# Side-chain swaps in an antibody Fv against a Nostocales DUF3168 protein

The site on this DUF3168 domain-containing protein from Nostocales posed a largely polar recognition problem. Its strands and loops mixed threonines, opposite charges and accessible backbone groups with a few hydrophobic side chains, so a binder had to replace bound water with well-placed partners.

Target sequence: MIDILILRNDVLLILENLLGTYTFPDRTTAPSIACLPDPDKGWNYPENGTKVSGLEVVIKQPYPDVSANIGGDRTYTNTWEIHLKQWDTNKSLVEVVGLLSGDLPANYLIERVSPMPASDKLLTVEQCKIFITDWQVREP

Starting Fv: VH: EVQLVQSGAEVKKPGSSVKVSCKASGYTFSYYYINWVRQAPGQGLEWMGEILPNNGETFYAQKFQGRVTITADKSTSTAYMELSSLRSEDTAVYYCARNIDHPGEGGGYAYWGQGTTVTVSS VL: DIQMTQSPSSLSASVGDRVTITCRISENTDNNLAWYQQKPGKAPKLLIYAVDKLEDGVPSRFSGSGSGTDFTLTISSLQPEDFATYYCQHINWDGVTFGQGTKLEIK

Predicted structure:
């Protein structure tokens, strides 16, 4: 079973040299990668008051999809959304998308990269969504 | 294992500068602030400032603003603290320190270097 | 500016005693307070973080408490290795402050 923590750890390793930083009010830190919801902290990670710098990655819980084939077989997939936000205006998401496309395990198929329009407040912050199909094949 | 290993003792004249190094190992250097704390003989602990190696961002205690420069070299996992215009009252042991591993759950320096004695004498 | 005051500045006690050290902060509502032990010639050692959370490897006779502006480190039954200097520390966005220290000596 692929869960959100497995994908998070894969992304963390692939992007180790590119990830930014969460800084908490107590001045402790973590890599700026999060799951929504977080398996341990739910919707409170990162907590209010957290500062983010550089590349932020948010992995959303998957949407399962089941399709029936002619003949009654079933295909099971998960759809993941990975949200990317680059807070460093001197950097882009091009390298990040490239690394994820090339280095994620083969069961993850990137279906679409969807740029997100900047708001007035975030005009210079580059962001996009990556839609990933996670192929799980049921065997007899 | 997290380790912070500092450079050796220094003897300096008033008006000069000192640069102390702190080499980190056992963790991802870029993700944690390195803090500098000094302790004059017979005195308490005094925070000097910090750096986040990931982006080079620094924050200095007001007392040292203008005299202290903290830097980091990610390629060598080494932080540096340079104190300029040294006076006799800058004679102290200088420590580097790193925060605890529990992000967002309370701060505290769980890891310390061995300390570097800097003596400023005429 | 955050002002921190530890009480007492020094204290004499016997092995087995219950010891209380206090730390008062001029203003604070975030509870980011830590306690350290330091022996001569050594770097400080973290005991307590987040007011009352015990750092791994620290004996359970150490405990922290408090809220707002008043905080306490308690040693429930003093051991010979506990004679040292103790510091409180406050951390927030405005910086880091240490208390002036409390020296705990053998009576």
């Amino acid at each position: 079973m692929i869960d959100i923590l497995i994908l998070r750890n894969d992304v963390l390793l692939i992007l180790e040299n590119l990830l930014g930083t969460y800084t908490f009010p107590d001045r402790t830190t973590a890599p700026s990668i999060a799951c929504l919801p977080d398996p341990d902290k739910g919707w409170n990670y990162p907590e209010n008051g957290t500062k983010v710098s550089g590349l932020e990655v948010v992995i959303k819980q998957p949407y399962p999809d089941v399709s029936a084939n002619i003949g009654g077989d079933r295909t099971y997939t998960n759809t993941w959304e990975i949200h990317l936000k680059q807070w460093d205006t001197n950097k882009s998401l091009v390298e990040v998308v490239g690394l994820l496309s090339g280095d994620l395990p083969a069961n993850y198929l990137i279906e679409r990269v969807s740029p997100m329009p900047a708001s007035d407040k975030l005009l210079t912050v580059e962001q996009c969504k990556i839609f990933i199909t996670d192929w799980q094949v049921r065997e007899p | 294992e997290v380790q912070l290993v500092q450079s050796g003792a220094e003897v300096k004249k008033p008006g000069s500068s000192v640069k102390v190094s702190c080499k980190a190992s056992g963790y991802t250097f870029s993700y944690y602030y390195i803090n500098w704390v000094r302790q004059a003989p017979g005195q308490g602990l005094e925070w000097m400032g910090e750096i986040l190696p990931n982006n080079g961002e620094t924050f200095y205690a007001q007392k040292f603003q203008g005299r202290v420069t903290i830097t980091a070299d990610k390629s060598t996992s080494t932080a540096y603290m340079e104190l300029s215009s040294l006076r006799s009252e800058d004679t102290a042991v200088y420590y580097c320190a790193r925060n605890i591993d529990h992000p967002g759950e309370g701060g505290g320096y769980a890891y310390w270097g061995q300390g570097t004695t800097v003596t400023v004498s005429s | 500016d955050i002002q921190m005051t530890q009480s007492p500045s020094s204290l004499s006690a016997s092995v087995g005693d219950r010891v209380t050290i206090t730390c008062r902060i001029s203003e604070n509502t975030d509870n980011n307070l830590a306690w350290y032990q330091q022996k001569p010639g050594k770097a400080p050692k973290l005991l307590i973080y987040a007011v009352d959370k015990l750092e791994d490897g620290v004996p359970s006779r150490f405990s922290g408490s408090g809220s707002g502006t008043d905080f306490t480190l308690t040693i429930s039954s003093l051991q010979p290795e506990d004679f040292a200097t103790y510091y409180c520390q406050h951390i927030n966005w405005d910086g880091v402050t240490f208390g002036q220290g409390t020296k705990l000596e053998i009576k």

All structures and effects on binding came from computation, not experiment. H: and L: mark the binder's heavy and light chains, target residues have no prefix, and numbering is sequential along each chain. Each round was compared with the current lead, initially the starting Fv.

Round 1. H:L52R + H:E57P was predicted to be severely damaging. In CDR-H2, the leucine had packed against T21 and the glutamate had formed a salt bridge with K51. The variant could not be placed reliably, but exchanging an acid for a base in this loop may have turned attraction to K51 into repulsion.

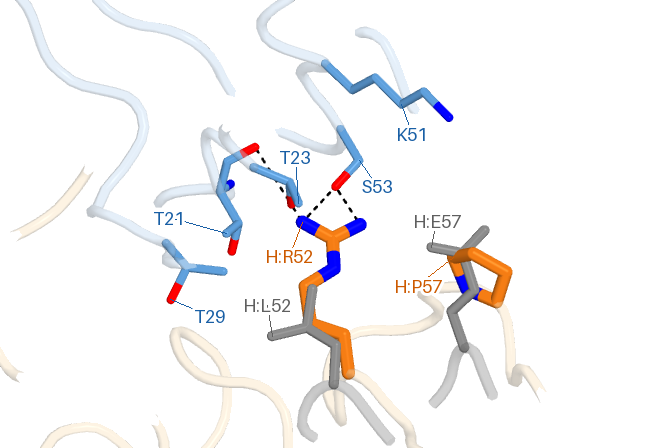
H:L52R + H:E57P near T21, K51 and S53, with old side chains gray, new ones orange and target residues blue. Each close-up shows one of several predicted models, with close polar atoms joined by dashes; the text goes by what most predictions agree on, which may be fewer bonds.

Round 2. H:Y31F + L:N92D was predicted to be tolerated, with no clear gain, and the current lead stayed. Phenylalanine in CDR-H1 lost the tyrosine's hydrogen bond to the E16 backbone but kept its packing on L19 and P31 and its backbone bond to T29. The hydroxyl therefore seemed dispensable. Either residue at L:92 only grazed P25 and R27.

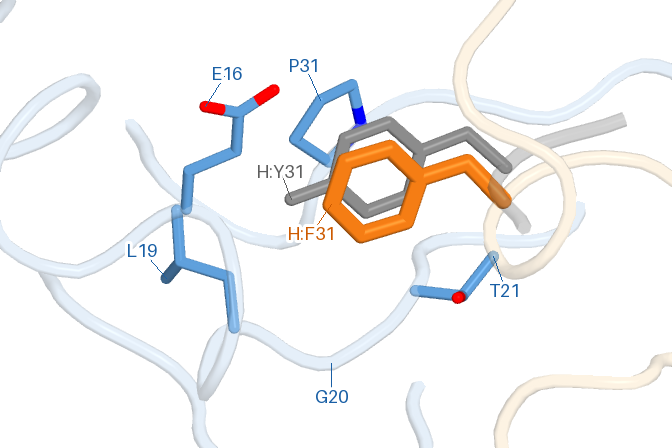
H:Y31F with E16, L19 and P31.

Round 3. With H:Y31H + H:G106R, predicted binding was far weaker. No dependable complex emerged. Histidine offered L19 and P31 a smaller, more polar ring, while arginine added bulk where a CDR-H3 glycine had bonded to D26 through its backbone. Either could have been responsible.

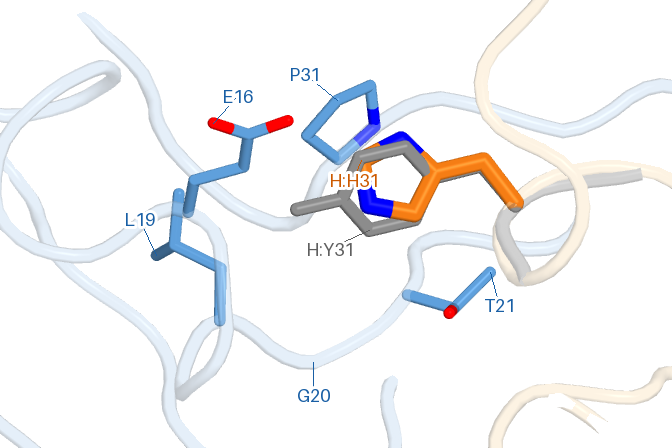
H:Y31H, overlaid on the earlier design's pose, near E16, L19 and P31.

Round 4. H:P103L + L:N92D was computed to be highly unfavorable. The CDR-H3 proline had rested against F24, T29 and A30; the variant's position was uncertain. Because L:N92D had appeared in a tolerated pair, losing the proline's compact, rigid ring was a plausible cause, though it was not tested alone.

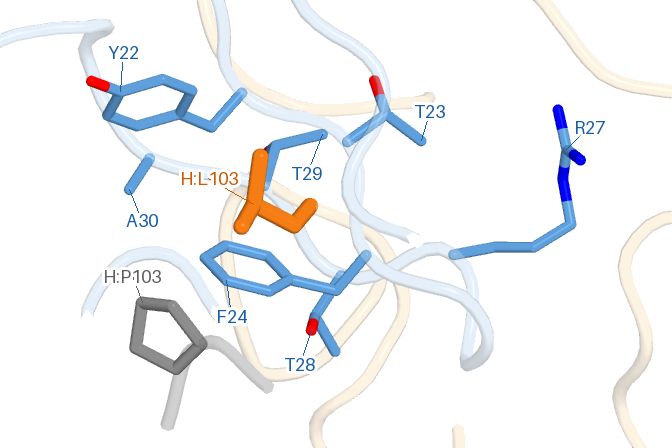
H:P103L, superimposed on the earlier design's pose, near F24, T29 and A30.

Round 5. H:G104F + L:W93Y was expected to hurt greatly. The glycine backbone had hydrogen-bonded to T28, and the CDR-L3 tryptophan had covered T23, F24, P25 and R27. Without a trustworthy model, crowding in CDR-H3 could not be distinguished from a poorer fit of the smaller light-chain ring.

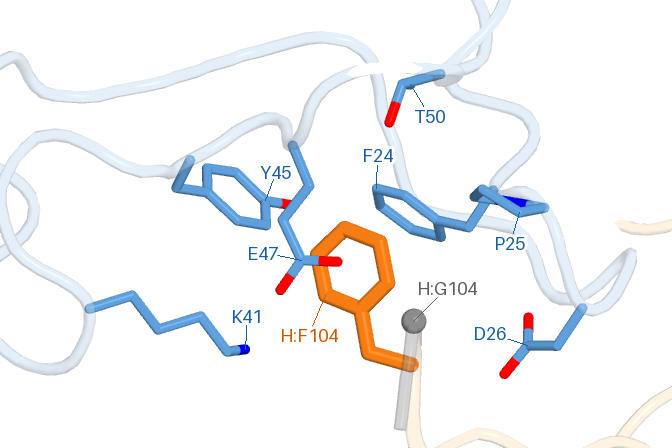
H:G104F with F24, K41, Y45 and E47.

Round 6. H:N99T + H:G104V was predicted to impair binding severely. The asparagine had bonded to the R27 backbone and packed on T28, also the glycine's partner. The new contacts were unresolved. Both replacements branch close to the main chain and may have distorted CDR-H3.

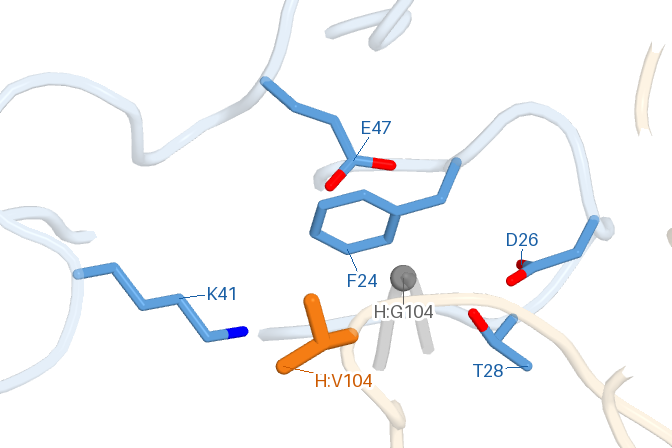
H:G104V, laid onto the earlier design's pose, near F24, D26 and T28.

Round 7. Predicted binding was weaker for H:N55L + L:W93D. Leucine packed on S53, which asparagine had only brushed, and aspartate formed a salt bridge with R27. However, the tryptophan's broad packing disappeared, as did that of L:I91 on D26. An ion pair, which is costly to desolvate, may have been poor compensation for the lost nonpolar surface.

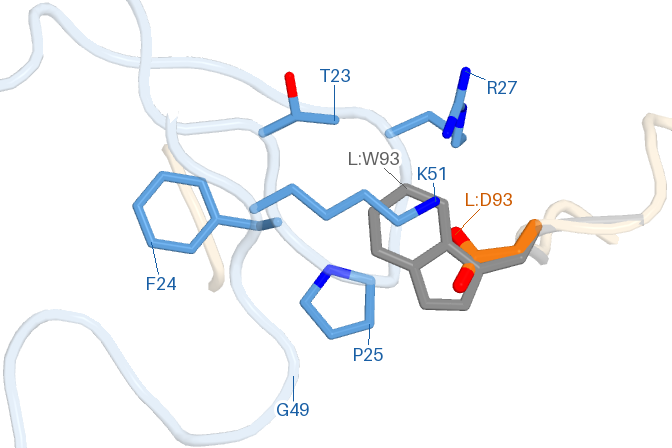
L:W93D with T23, F24, P25 and R27.

Round 8. H:G104F + H:G107Y was predicted to be very damaging. The first glycine had bonded to T28, while the second had made only glancing contact with D26 and T28. No convincing binding mode was found, perhaps because the loop lacked room for aromatic rings or needed backbone angles that favor glycine.

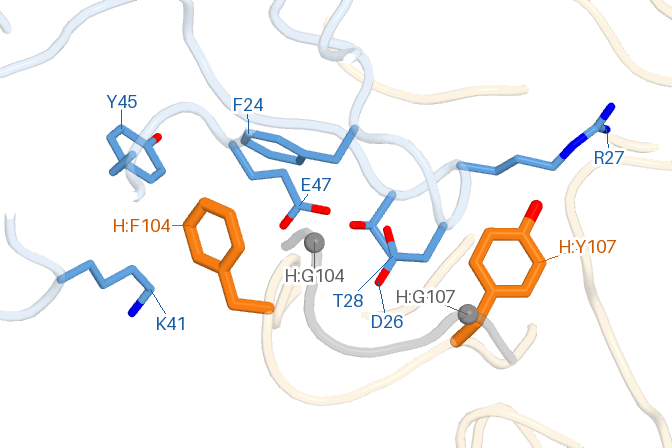
H:G104F + H:G107Y near F24, D26 and T28.

Round 9. H:Y32N + H:N99K was computed to be strongly unfavorable. The tyrosine had scarcely reached T29, whereas the asparagine had engaged R27 and T28 directly. The resulting complex was too uncertain to interpret, although lysine would have replaced a short amide with a long positive side chain near R27.

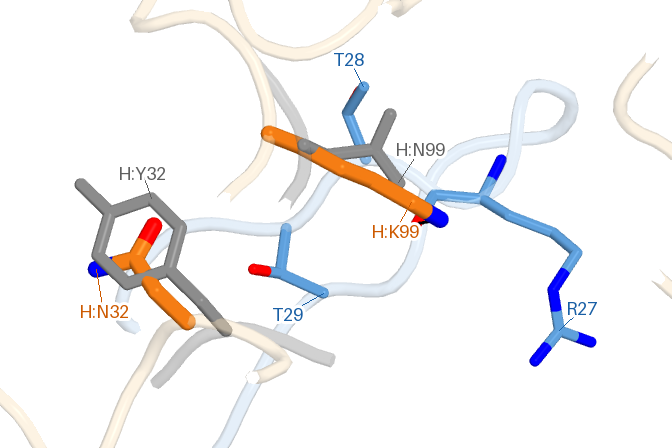
H:Y32N + H:N99K near R27, T28 and T29.

Round 10. H:Y32Q + L:W93M was predicted to improve binding, and the variant became the current lead. Glutamine, like tyrosine, was marginal to T29. Methionine kept packing on T23 and P25, gave up F24 and R27, and reached K51. Elsewhere, L:I91 left D26, but hydrogen bonds appeared from H:Y31 to the L19 backbone, H:Y33 to T23 and H:N55 to S53. The pair may have let the heavy chain settle more closely, but neither swap could be credited alone.

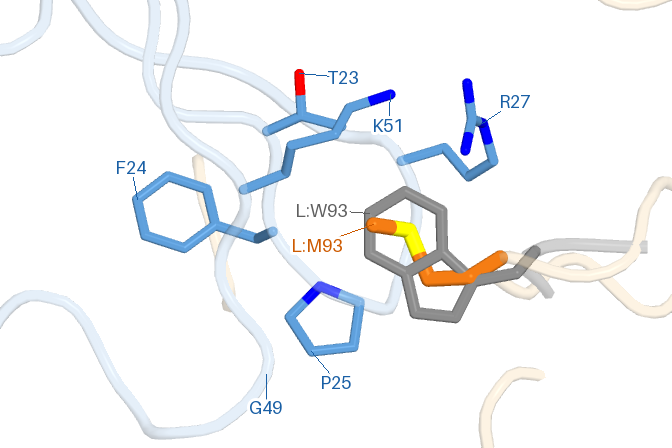
L:W93M with T23, P25, R27 and K51.

Round 11. H:Y31R + H:G107A was expected to hurt substantially. Arginine kept the tyrosine's hydrogen bonds and added one to the G20 backbone, but no longer packed on L19. Alanine packed on D26, and the L:M93 backbone bonded to R27. Meanwhile, H:Y33 lost R27 and H:N54 lost its bond to the L19 backbone. The new contacts apparently did not repay these losses.

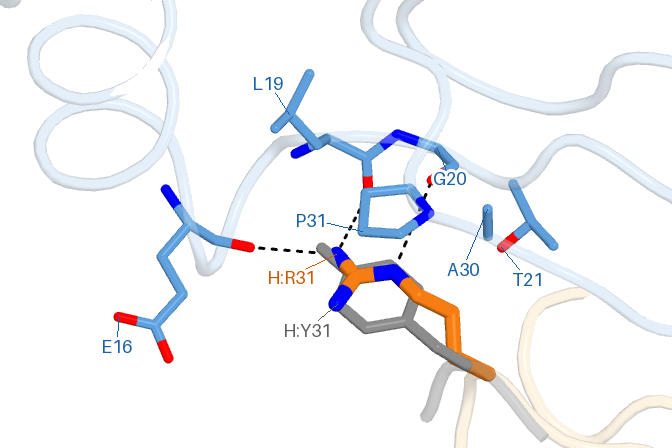
H:Y31R with E16, L19, G20 and P31.

Round 12. Predicted binding was essentially unchanged by H:Y33F + L:M93W, so the pair was not kept. Phenylalanine still packed on T23 and T29 but lost the tyrosine's hydrogen bonds and its contact with R27. Tryptophan regained F24 and bonded to R27 through its backbone. H:E50 and L:I91 gained packing, while the salt bridge between H:E57 and K51 broke. Gains and losses may have cancelled.

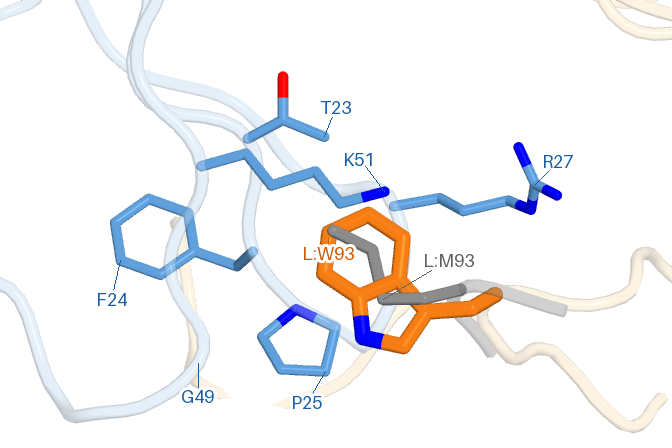
L:M93W with T23, F24, P25, R27 and K51.

Round 13. H:N99G + H:G104R was predicted to impair binding greatly. Glycine at H:99 gave up the contacts with R27 and T28. Arginine kept the backbone bond to T28, packed on F24 and Y45, bonded to the N44 backbone and formed a salt bridge with E47, but lay close to the like-charged K41. That repulsion, loop strain or the missing asparagine could have outweighed the additions.

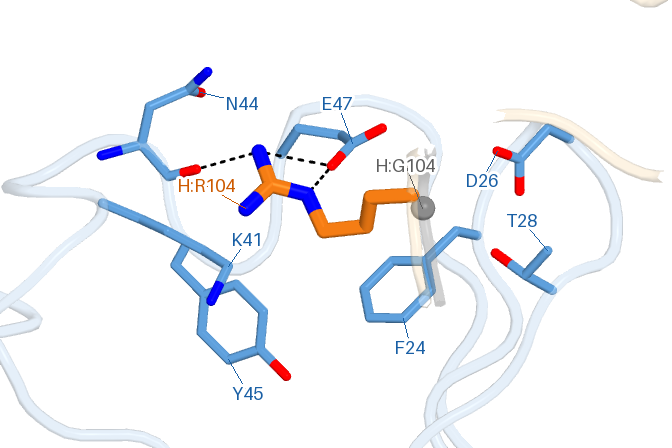
H:G104R with F24, K41, N44, Y45 and E47.

Round 14. For H:P103R + H:G106V, predicted binding was much weaker. The proline had packed on F24, T29 and A30, and the glycine backbone had bonded to D26. The variant had no credible placement, possibly because exchanging two residues with distinctive backbone geometry had reshaped CDR-H3.

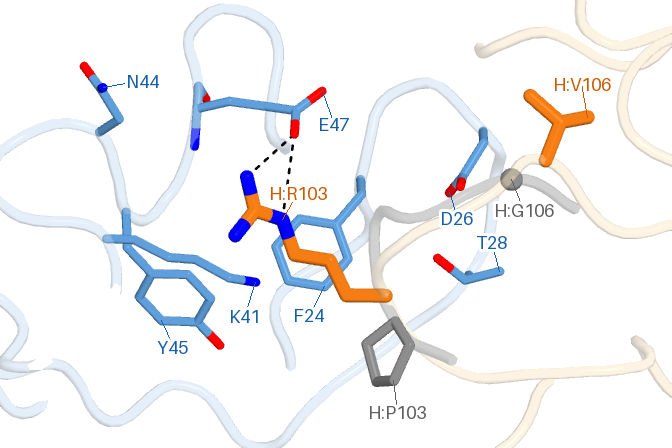
H:P103R + H:G106V near F24, D26 and T28.

Round 15. H:Y33R + L:N92T was computed to be neutral, leaving the current lead in place. Arginine kept the bond to T23 and the packing on T23 and T29, but traded the tyrosine's contacts with R27 for a close approach of like charges. H:E50 and H:F59 gained packing on R27, and L:I91 on D26, perhaps compensating, while H:P103 left T29. Threonine at L:92 remained peripheral.

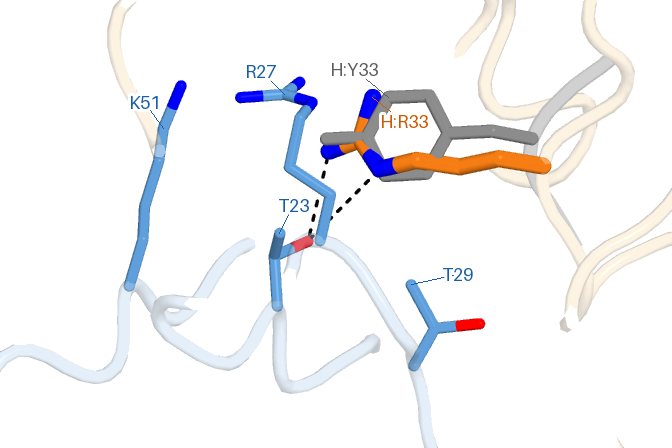
H:Y33R with T23, R27 and T29.

Round 16. H:S30K + H:Y33I was predicted to be advantageous and was carried forward. Serine had made no stable contact, whereas lysine hydrogen-bonded to the E16 backbone. Isoleucine kept only the packing on T29, releasing T23 and R27. H:Y31 lost its bond to the L19 backbone, and H:P103 its contact with T29. The lysine's reach or the isoleucine's compactness may have helped, but the contacts did not fully explain the gain.

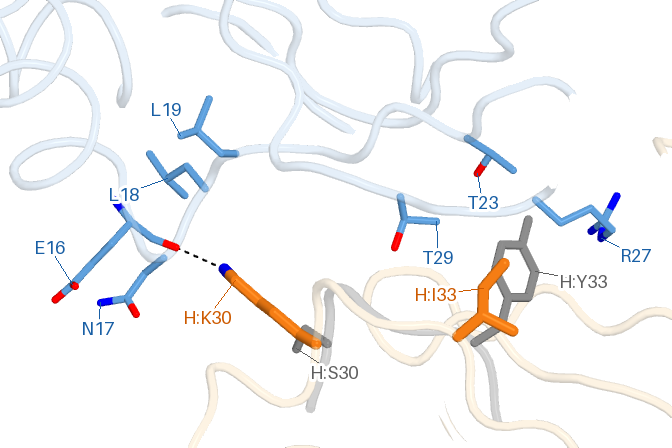
H:S30K + H:Y33I near E16, T23, R27 and T29.

The best design combined H:S30K + H:Y32Q + H:Y33I + L:W93M. Its interface was modelled with confidence, and its predicted binding was far stronger than that of the starting Fv.

Final Fv: VH: EVQLVQSGAEVKKPGSSVKVSCKASGYTFKYQIINWVRQAPGQGLEWMGEILPNNGETFYAQKFQGRVTITADKSTSTAYMELSSLRSEDTAVYYCARNIDHPGEGGGYAYWGQGTTVTVSS VL: DIQMTQSPSSLSASVGDRVTITCRISENTDNNLAWYQQKPGKAPKLLIYAVDKLEDGVPSRFSGSGSGTDFTLTISSLQPEDFATYYCQHINMDGVTFGQGTKLEIK

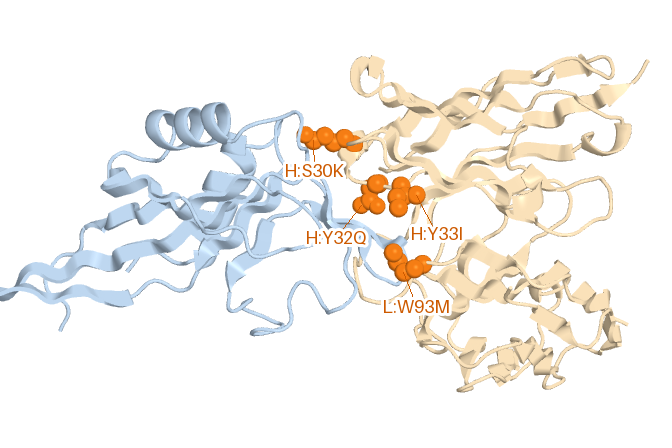
The final complex, with the target pale blue, the binder pale orange and side chains that differ from the start as orange spheres.

Overall, the predictions favored a compact CDR-H3 against the target's F24 to A30 stretch. H:N99 supplied an amide for the R27 backbone, H:P103 packed on F24 and A30, and the backbone of H:G104 to H:G106 bonded to T28 and D26. Every pair that replaced H:N99, H:P103 or a glycine at H:104, H:106 or H:107 fared far worse, which argued against altering this loop, especially by adding bulk.

Around that core, the favored design placed acids at H:E50 and H:E57 opposite R27 and K51, amides at H:N54 and H:N55 for T21 and S53, and a long hydrogen-bond donor at H:30 for the E16 backbone. Nonpolar packing came from H:L52 on T21, H:F59 and L:I91 on R27, and tyrosine at H:31 on L19 and P31, where phenylalanine also served. H:33 accepted varied side chains, all of which packed on T29, and L:93 suited methionine or tryptophan against P25. The predictions disfavored pairs that traded the packing at H:31 or L:93 for charge, even when new hydrogen bonds or salt bridges formed.